How does a protein grip a surface that mixes charges of both signs with small nonpolar patches and exposed backbone? That is the problem posed by our target, an acyl-CoA thioesterase from the Terrabacteria group, and our binder is a nanobody. Every structure and binding effect I describe is a computed estimate that experiments would have to confirm.

Here is the target: MQNELLAAFPVIYEQDVAWGDMDAFQHVNNAVYLRYFESARIRYFEQTPMFDIMKAEGVGPIVHSHRIRYRFPLTYPDRIRTGVRVAGVGRDRILVAYRLISLEHGVVAAEGDTTIVFLDYRAGRKAPVPEPVLRAFDRIEGWSPDARPPLP

And here is the starting nanobody: QVQLQESGGGVVGPGGSLRLACAFSGRTFSNYRVAWFRQTPGEERDFVAAINLNGGGTSYGDFVEGRFTITRDNAKNTVNLQMNFLKPEDTADYYCAAYDLSNPLNTRDYWGQGTQVTVSS

The two are predicted to dock like this:
């Protein structure tokens, strides 16, 4: 079920906050939010041929950088949903964007993005985003190929 | 500035049909994901349907059960919700929302003022 807070996101991943996600300040540790984002990103990528292409051709993603804005401290117990979308496409990289919500509190807990660079791991250099992956983004995001968002 | 205006609401008998429209103005419509929600007094809004940029993927709330169809016309800056086989449980205020996806750290949403659908038994 799409929540009004996540209606802009084509892929949504739901999970529980684990007791052990909290630190000594009794809120989910700031670094754990990146693991929540990662789990949602993997669910997105699993709907593309990304991992098959990595296995067959040695071209695949690597994280360049993250940005995150914390809006609400998560605590156990809670259920959370992370919406994920592709926010920008460049020649050899993409920007993945997230919105994380607390179901217990009904609020946005965090927003962020990840820059993913594509590498040819066999050649040791950057590679273009594979065309089959771009087509999957078009399908998931509902873009035409000429309407893919540029990098910010 | 972005503005949304719903229309097409009204009163219909059970099993009837209505076609809601959401008119979008103020910015390039094709760059927005658009969704319909509904709300009864004192309740949270329920997701009804969404349509991605340029008419791509669509999604529907579970209660729709194939009865509603969302479409968009980027030339006319409108999104339509065709509602068939209406039930008394579909009685609600229906809102359209548009989502600006340009800033990953601050997704912005815009809402219309709603249109009432009443399915009388």
């Amino acid at each position: 079920m799409q929540n009004e807070l996540l209606a802009a996101f084509p892929v949504i991943y739901e999970q529980d906050v684990a007791w052990g996600d909290m630190d000594a300040f009794q809120h989910v540790n700031n670094a754990v939010y990146l693991r929540y984002f990662e789990s949602a990103r993997i669910r997105y990528f699993e709907q593309t041929p990304m991992f098959d292409i990595m296995k067959a051709e040695g071209v695949g993603p690597i994280v360049h950088s993250h940005r995150i804005r914390y809006r609400f401290p998560l605590t156990y117990p809670d259920r959370i949903r992370t919406g994920v979308r592709v926010a920008g496409v460049g020649r050899d990289r993409i920007l993945v964007a997230y919105r994380l919500i607390s179901l217990e509190h009904g609020v946005v807990a965090a927003e962020g993005d990840t820059t993913i660079v594509f590498l040819d791991y066999r050649a040791g250099r950057k590679a273009p985003v594979p065309e089959p992956v771009l087509r999957a983004f078009d399908r998931i995001e509902g873009w035409s190929p000429d309407a893919r968002p540029p990098l910010p | 500035q972005v503005q949304l205006q719903e229309s097409g609401g009204g009163v219909v008998g059970p099993g009837g049909s209505l076609r809601l429209a959401c008119a979008f103005s103020g910015r390039t419509f094709s760059n927005y994901r658009v969704a319909w929600f509904r709300q009864t007094p004192g309740e949270e809004r329920d997701f009804v349907a969404a349509i991605n940029l340029n008419g791509g993927g669509t999604s529907y709330g579970d209660f729709v059960e194939g009865r509603f169809t969302i479409t968009r016309d980027n030339a006319k800056n409108t999104v339509n919700l065709q509602m068939n086989f209406l039930k008394p449980e579909d009685t609600a205020d229906y809102y359209c929302a548009a989502y600006d996806l340009s800033n990953p750290l601050n997704t912005r949403d815009y809402w219309g003022q709603g249109t009432q659908v009443t399915v009388s038994s």

Numbering runs sequentially along each chain, without an antibody scheme, and mutations are always in the binder.

## Variant 1: R33V and L105T

For the R33V and L105T variant, predicted binding deteriorates sharply. Originally, R33 in CDR1 hydrogen-bonds to the backbone of target A7, while L105 in CDR3 rests against target R67 and G112. The variant cannot be placed reliably, so I can't tell which mutation does the damage. We keep the starting design.

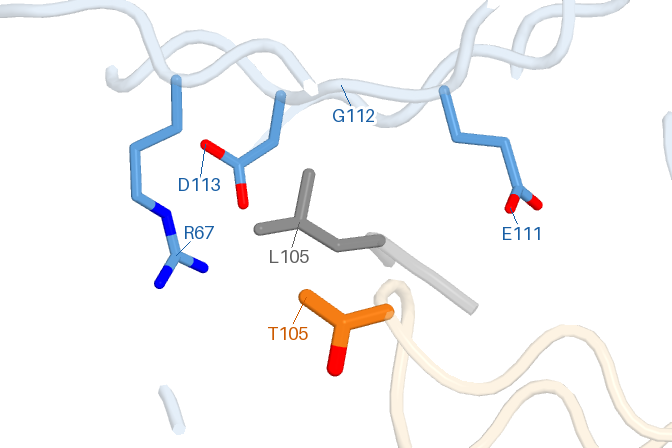
L105T is overlaid on the earlier pose near target R67, G112 and D113, with the old side chain gray, the new one orange and target residues blue. Only one of the repeated predictions is pictured each time, with dashes for its possible hydrogen bonds; the text follows the consensus of the predictions, so the two can differ.

## Variant 2: N106D

N106D leaves the modelled hold on the target far looser. N106, in CDR3, only grazes target R71 and E111. A new negative charge might be repelled by E111, but with no dependable pose, that is a guess about this background alone. We drop the variant.

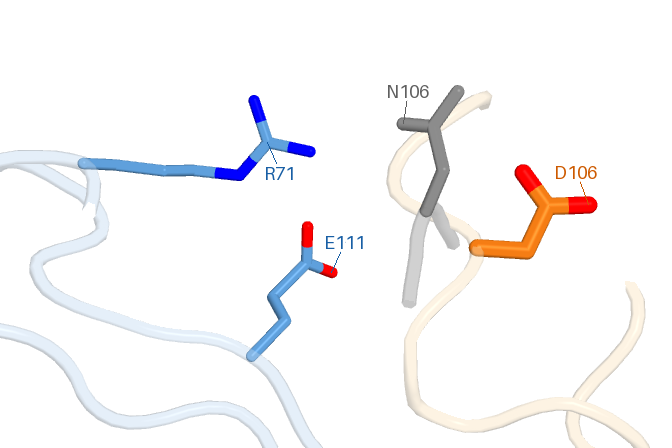
N106D is overlaid on the earlier pose beside target R71 and E111.

## Variant 3: P104E

If I had to sum up the prediction for P104E, it'd be much worse. This CDR3 proline lies against target A97 and D113, and the variant finds no convincing placement. Perhaps a long acidic side chain is unwelcome beside that aspartate. The starting design stands.

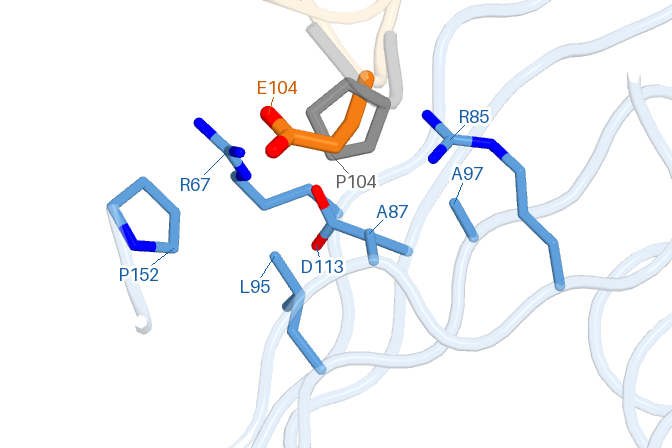
P104E is shown with target R67, R85, A97 and D113.

## Variant 4: P104S and D109I

The computed effect of P104S with D109I, both in CDR3, is strongly favorable. Serine gives up proline's contact with target A97 but hydrogen-bonds to target D113, a natural partner for a small hydroxyl. D109 has no lasting contact, and its replacement brushes target E4 and R99. Either mutation could be responsible, and both go forward.

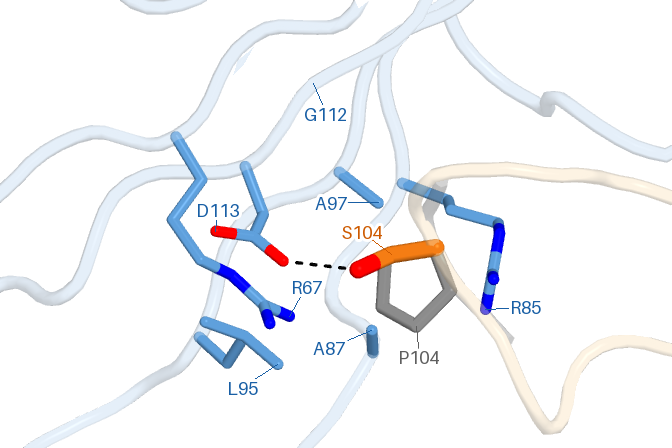
P104S is shown with target A97, G112 and D113.

## Variant 5: N52D

Should N52D be adopted, we expect the target to be held about as tightly as by the best design so far. This CDR2 position loses its hydrogen bond to the backbone of target E141, while binder L101 gains contact with target A8. The changes may offset each other, and we keep N52.

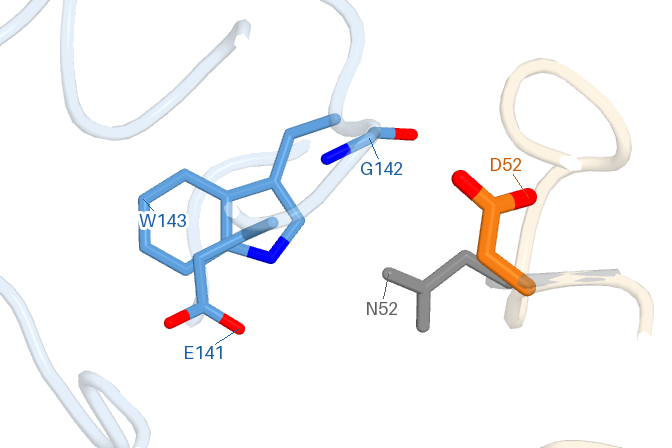
N52D is shown beside target E141, G142 and W143.

## Variant 6: N54L and G57D

What N54L with G57D does to predicted binding is reduce it. In CDR2, position 54 trades target A147 for S144, and position 57 loses a backbone hydrogen bond with target G142. Binder N52 also lets go of target E141. Replacing a flexible glycine may distort the loop, though the leucine could contribute. Neither is kept.

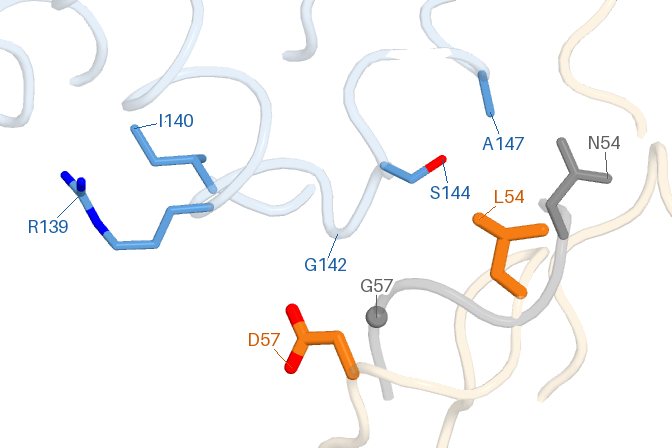
N54L and G57D are shown with target G142, S144 and A147.

## Variant 7: Y99L and N106D

With Y99L and N106D, computed binding improves greatly. In CDR3, Y99 hydrogen-bonds to the backbone of target E4 and touches A7 and A8, whereas leucine keeps only A8. D106 sits near the like charge of target E111.

Those contacts hardly explain a gain, so look elsewhere. Binder R33 switches from the backbone of target A7 to that of E141, and framework E44 gains a salt bridge with target R81, although binder F37 leaves target E4. The smaller leucine may let the nanobody settle differently. Remember that N106D alone fares badly in the starting design, so context seems to matter. Both mutations go forward.

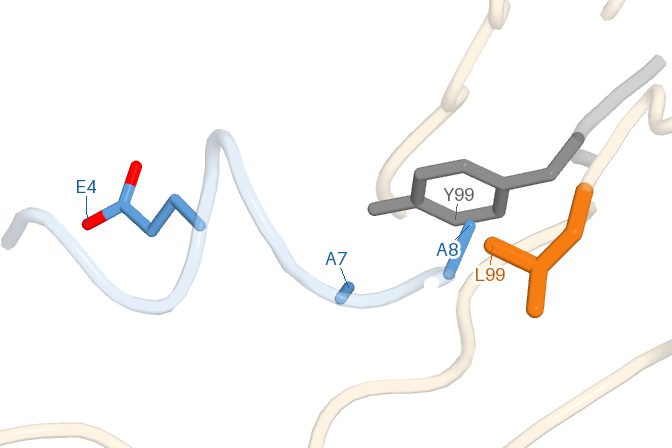
Y99L is shown with target E4, A7 and A8.

## Variant 8: L105I

L105I leaves the predicted hold about as it was. Isoleucine still meets target R67 and G112 and adds R69 and D113, but the backbone hydrogen bond to target R71 disappears. That looks like an even trade, and leucine stays.

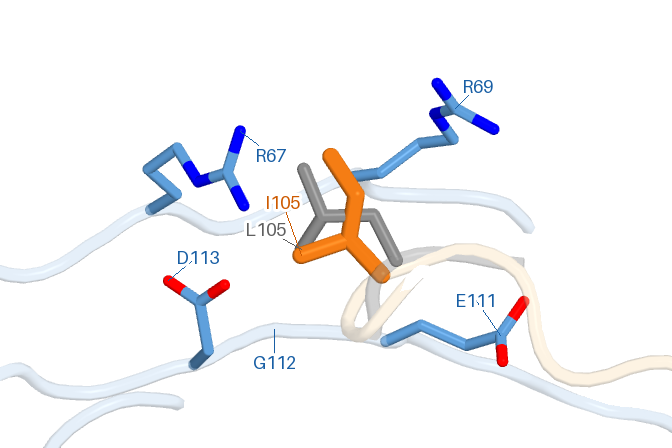
L105I is shown with target R67, R69, G112 and D113.

## Variant 9: R33K

In a word, the prediction for R33K is better. Lysine, also positively charged, keeps the hydrogen bond to the backbone of target E141, while binder E44 shifts from target N3 to Q2. These small differences don't really explain the gain. K33 joins the best design so far.

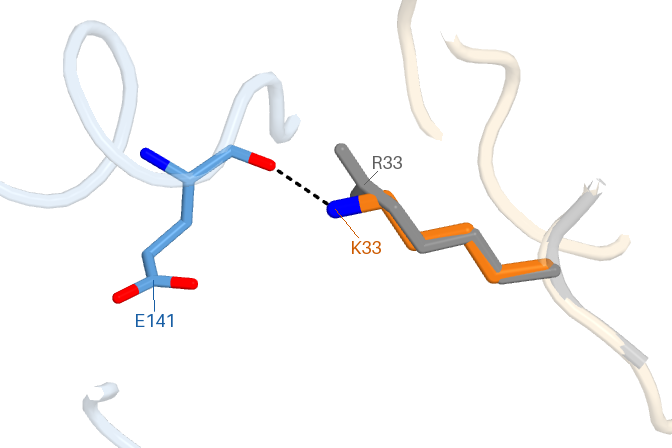
R33K is shown beside target E141.

## Variant 10: G57Y and I109L

The modelled effect of G57Y with I109L is strongly unfavorable. By now, I109 nestles against target L5 and A7, while leucine only skims E4 and A7. Tyrosine reaches target R139 and I140, but binder K33 loses its hydrogen bond and binder E44 its salt bridge. Added bulk at 57 or altered branching at 109 may unseat the nanobody. We keep neither.

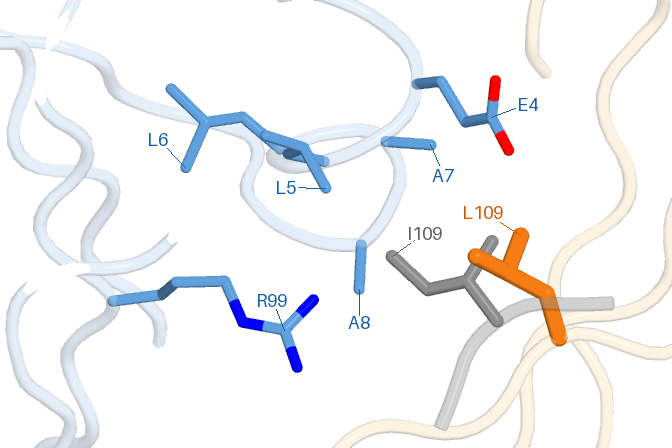
I109L is shown with target E4, L5, A7 and R99.

## Variant 11: D106N and I109D

Should we restore two starting residues with D106N and I109D, the target is expected to be held far more weakly. In the best design so far, D106 forms a salt bridge with target R71, which neutral asparagine cannot. D109 gains one with target R99 but abandons L5 and A7. The new ion pair apparently can't repay these losses, and we discard both mutations.

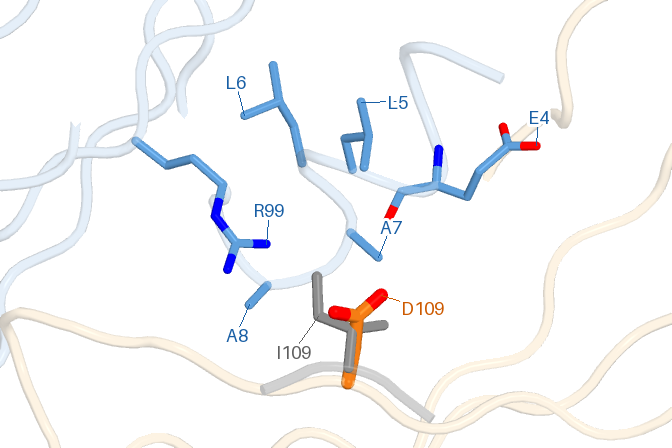
I109D is shown with target L5, A7 and R99.

## Variant 12: N52D and I109F

N52D with I109F reduces predicted binding severely. N52 had been bonding to the backbone of target E141 and G142, and I109 touching target L5 and A7. Neither replacement holds a steady contact, the pose shifts, and binder K33 and E44 lose their polar links. N52D was neutral earlier, so I suspect the bulky phenylalanine, although the background has changed. Neither goes forward.

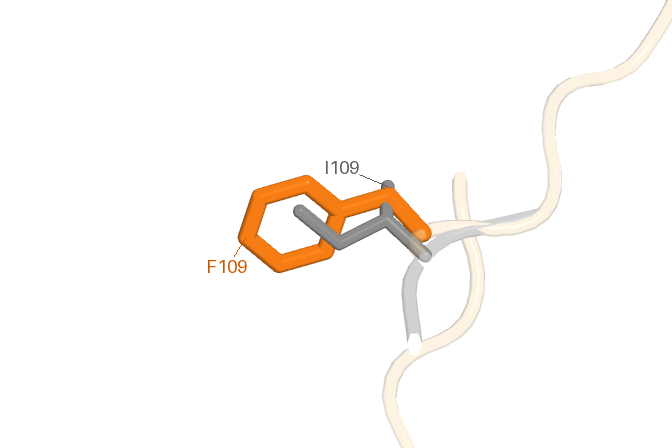
I109F is shown with the old binder overlaid on the new pose and no target residue near enough to draw.

## Variant 13: T107W and I109V

For T107W with I109V, modelled binding deteriorates steeply. T107, in CDR3, leans on target F9 and uses its backbone to hydrogen-bond with target R99 and E111. Tryptophan may be too large here, or valine too short to reach target L5 and A7, but there is no trustworthy pose to check. We set both aside.

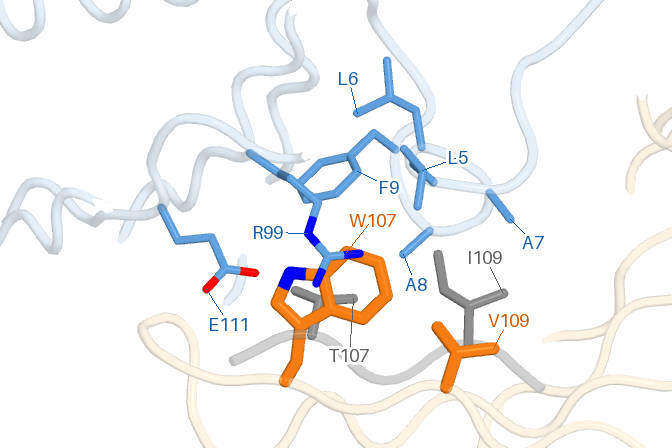
T107W and I109V are shown with target L5, A7, F9, R99 and E111.

## Variant 14: N52L and L99V

N52L with L99V leaves the computed hold looser. Leucine at 52 touches target W143, but its side chain cannot make asparagine's hydrogen bonds. The shorter valine keeps target A8 and loses A7, and binder K33 releases target E141. Either mutation could be costly, and neither is kept.

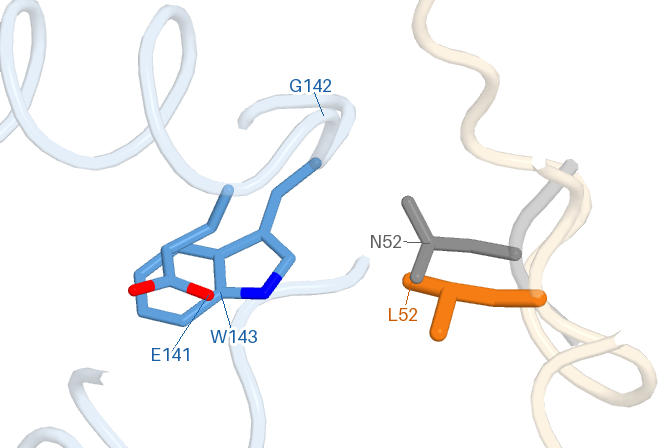
N52L is shown beside target E141, G142 and W143.

## Variant 15: N103D and I109D

My one-word summary of the prediction for N103D with I109D is worse. Position 103, in CDR3, goes from no stable contact to a glancing one with target R85. D109 again exchanges target L5 and A7 for a salt bridge with R99, and binder T58 loses its backbone bond to target G142. Despite new hydrogen bonds from binder S104 and T107, the repeated setback suggests that nonpolar contact serves position 109 better, though I109D is never tested alone. We keep neither mutation.

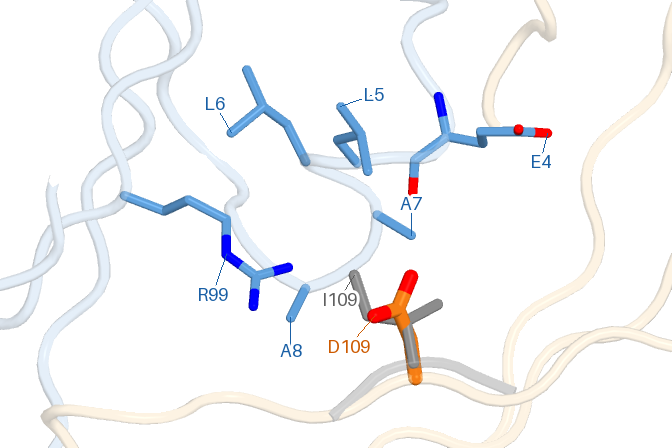
I109D is shown among target E4, L5, A7 and R99.

## What this target wants

The best design overall is variant 9, which carries R33K, Y99L, P104S, N106D and D109I and is predicted to bind far better than the start.

Here is its sequence: QVQLQESGGGVVGPGGSLRLACAFSGRTFSNYKVAWFRQTPGEERDFVAAINLNGGGTSYGDFVEGRFTITRDNAKNTVNLQMNFLKPEDTADYYCAALDLSNSLDTRIYWGQGTQVTVSS

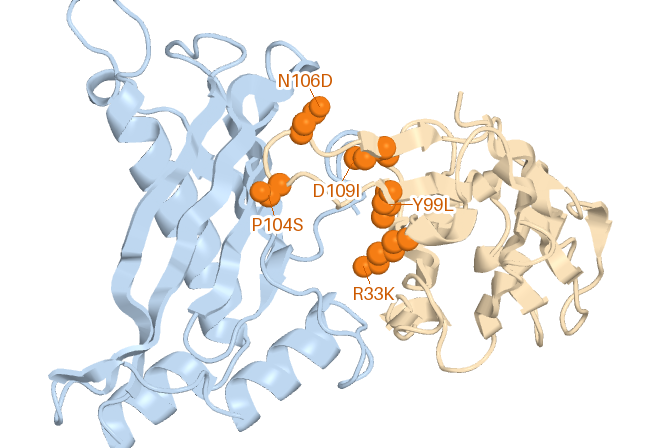
The final complex is shown with the target pale blue, the binder pale orange and side chains that differ from the start as orange spheres.

So what do the predictions favor? Against target L5, A7 and A8, they favor medium-sized aliphatic side chains, leucine at binder position 99 and isoleucine at 109. Along the target's strands, they favor a small hydroxyl at 104 for target D113, leucine or isoleucine at 105, threonine at 107 and, in this background, aspartate at 106 for target R71.

For the target's backbone from E141 to S144, they favor lysine at binder position 33 and a polar residue at 52, supported by backbone bonds from binder G56 and T58. The framework helps too, with E44 and R45 pairing with target R81 and E4.

The predictions discourage glutamate at binder position 104, replacing binder G57 or I109, and heavy bulk at 107. Most of these lessons come from paired mutations, so treat the role of any single position as an inference.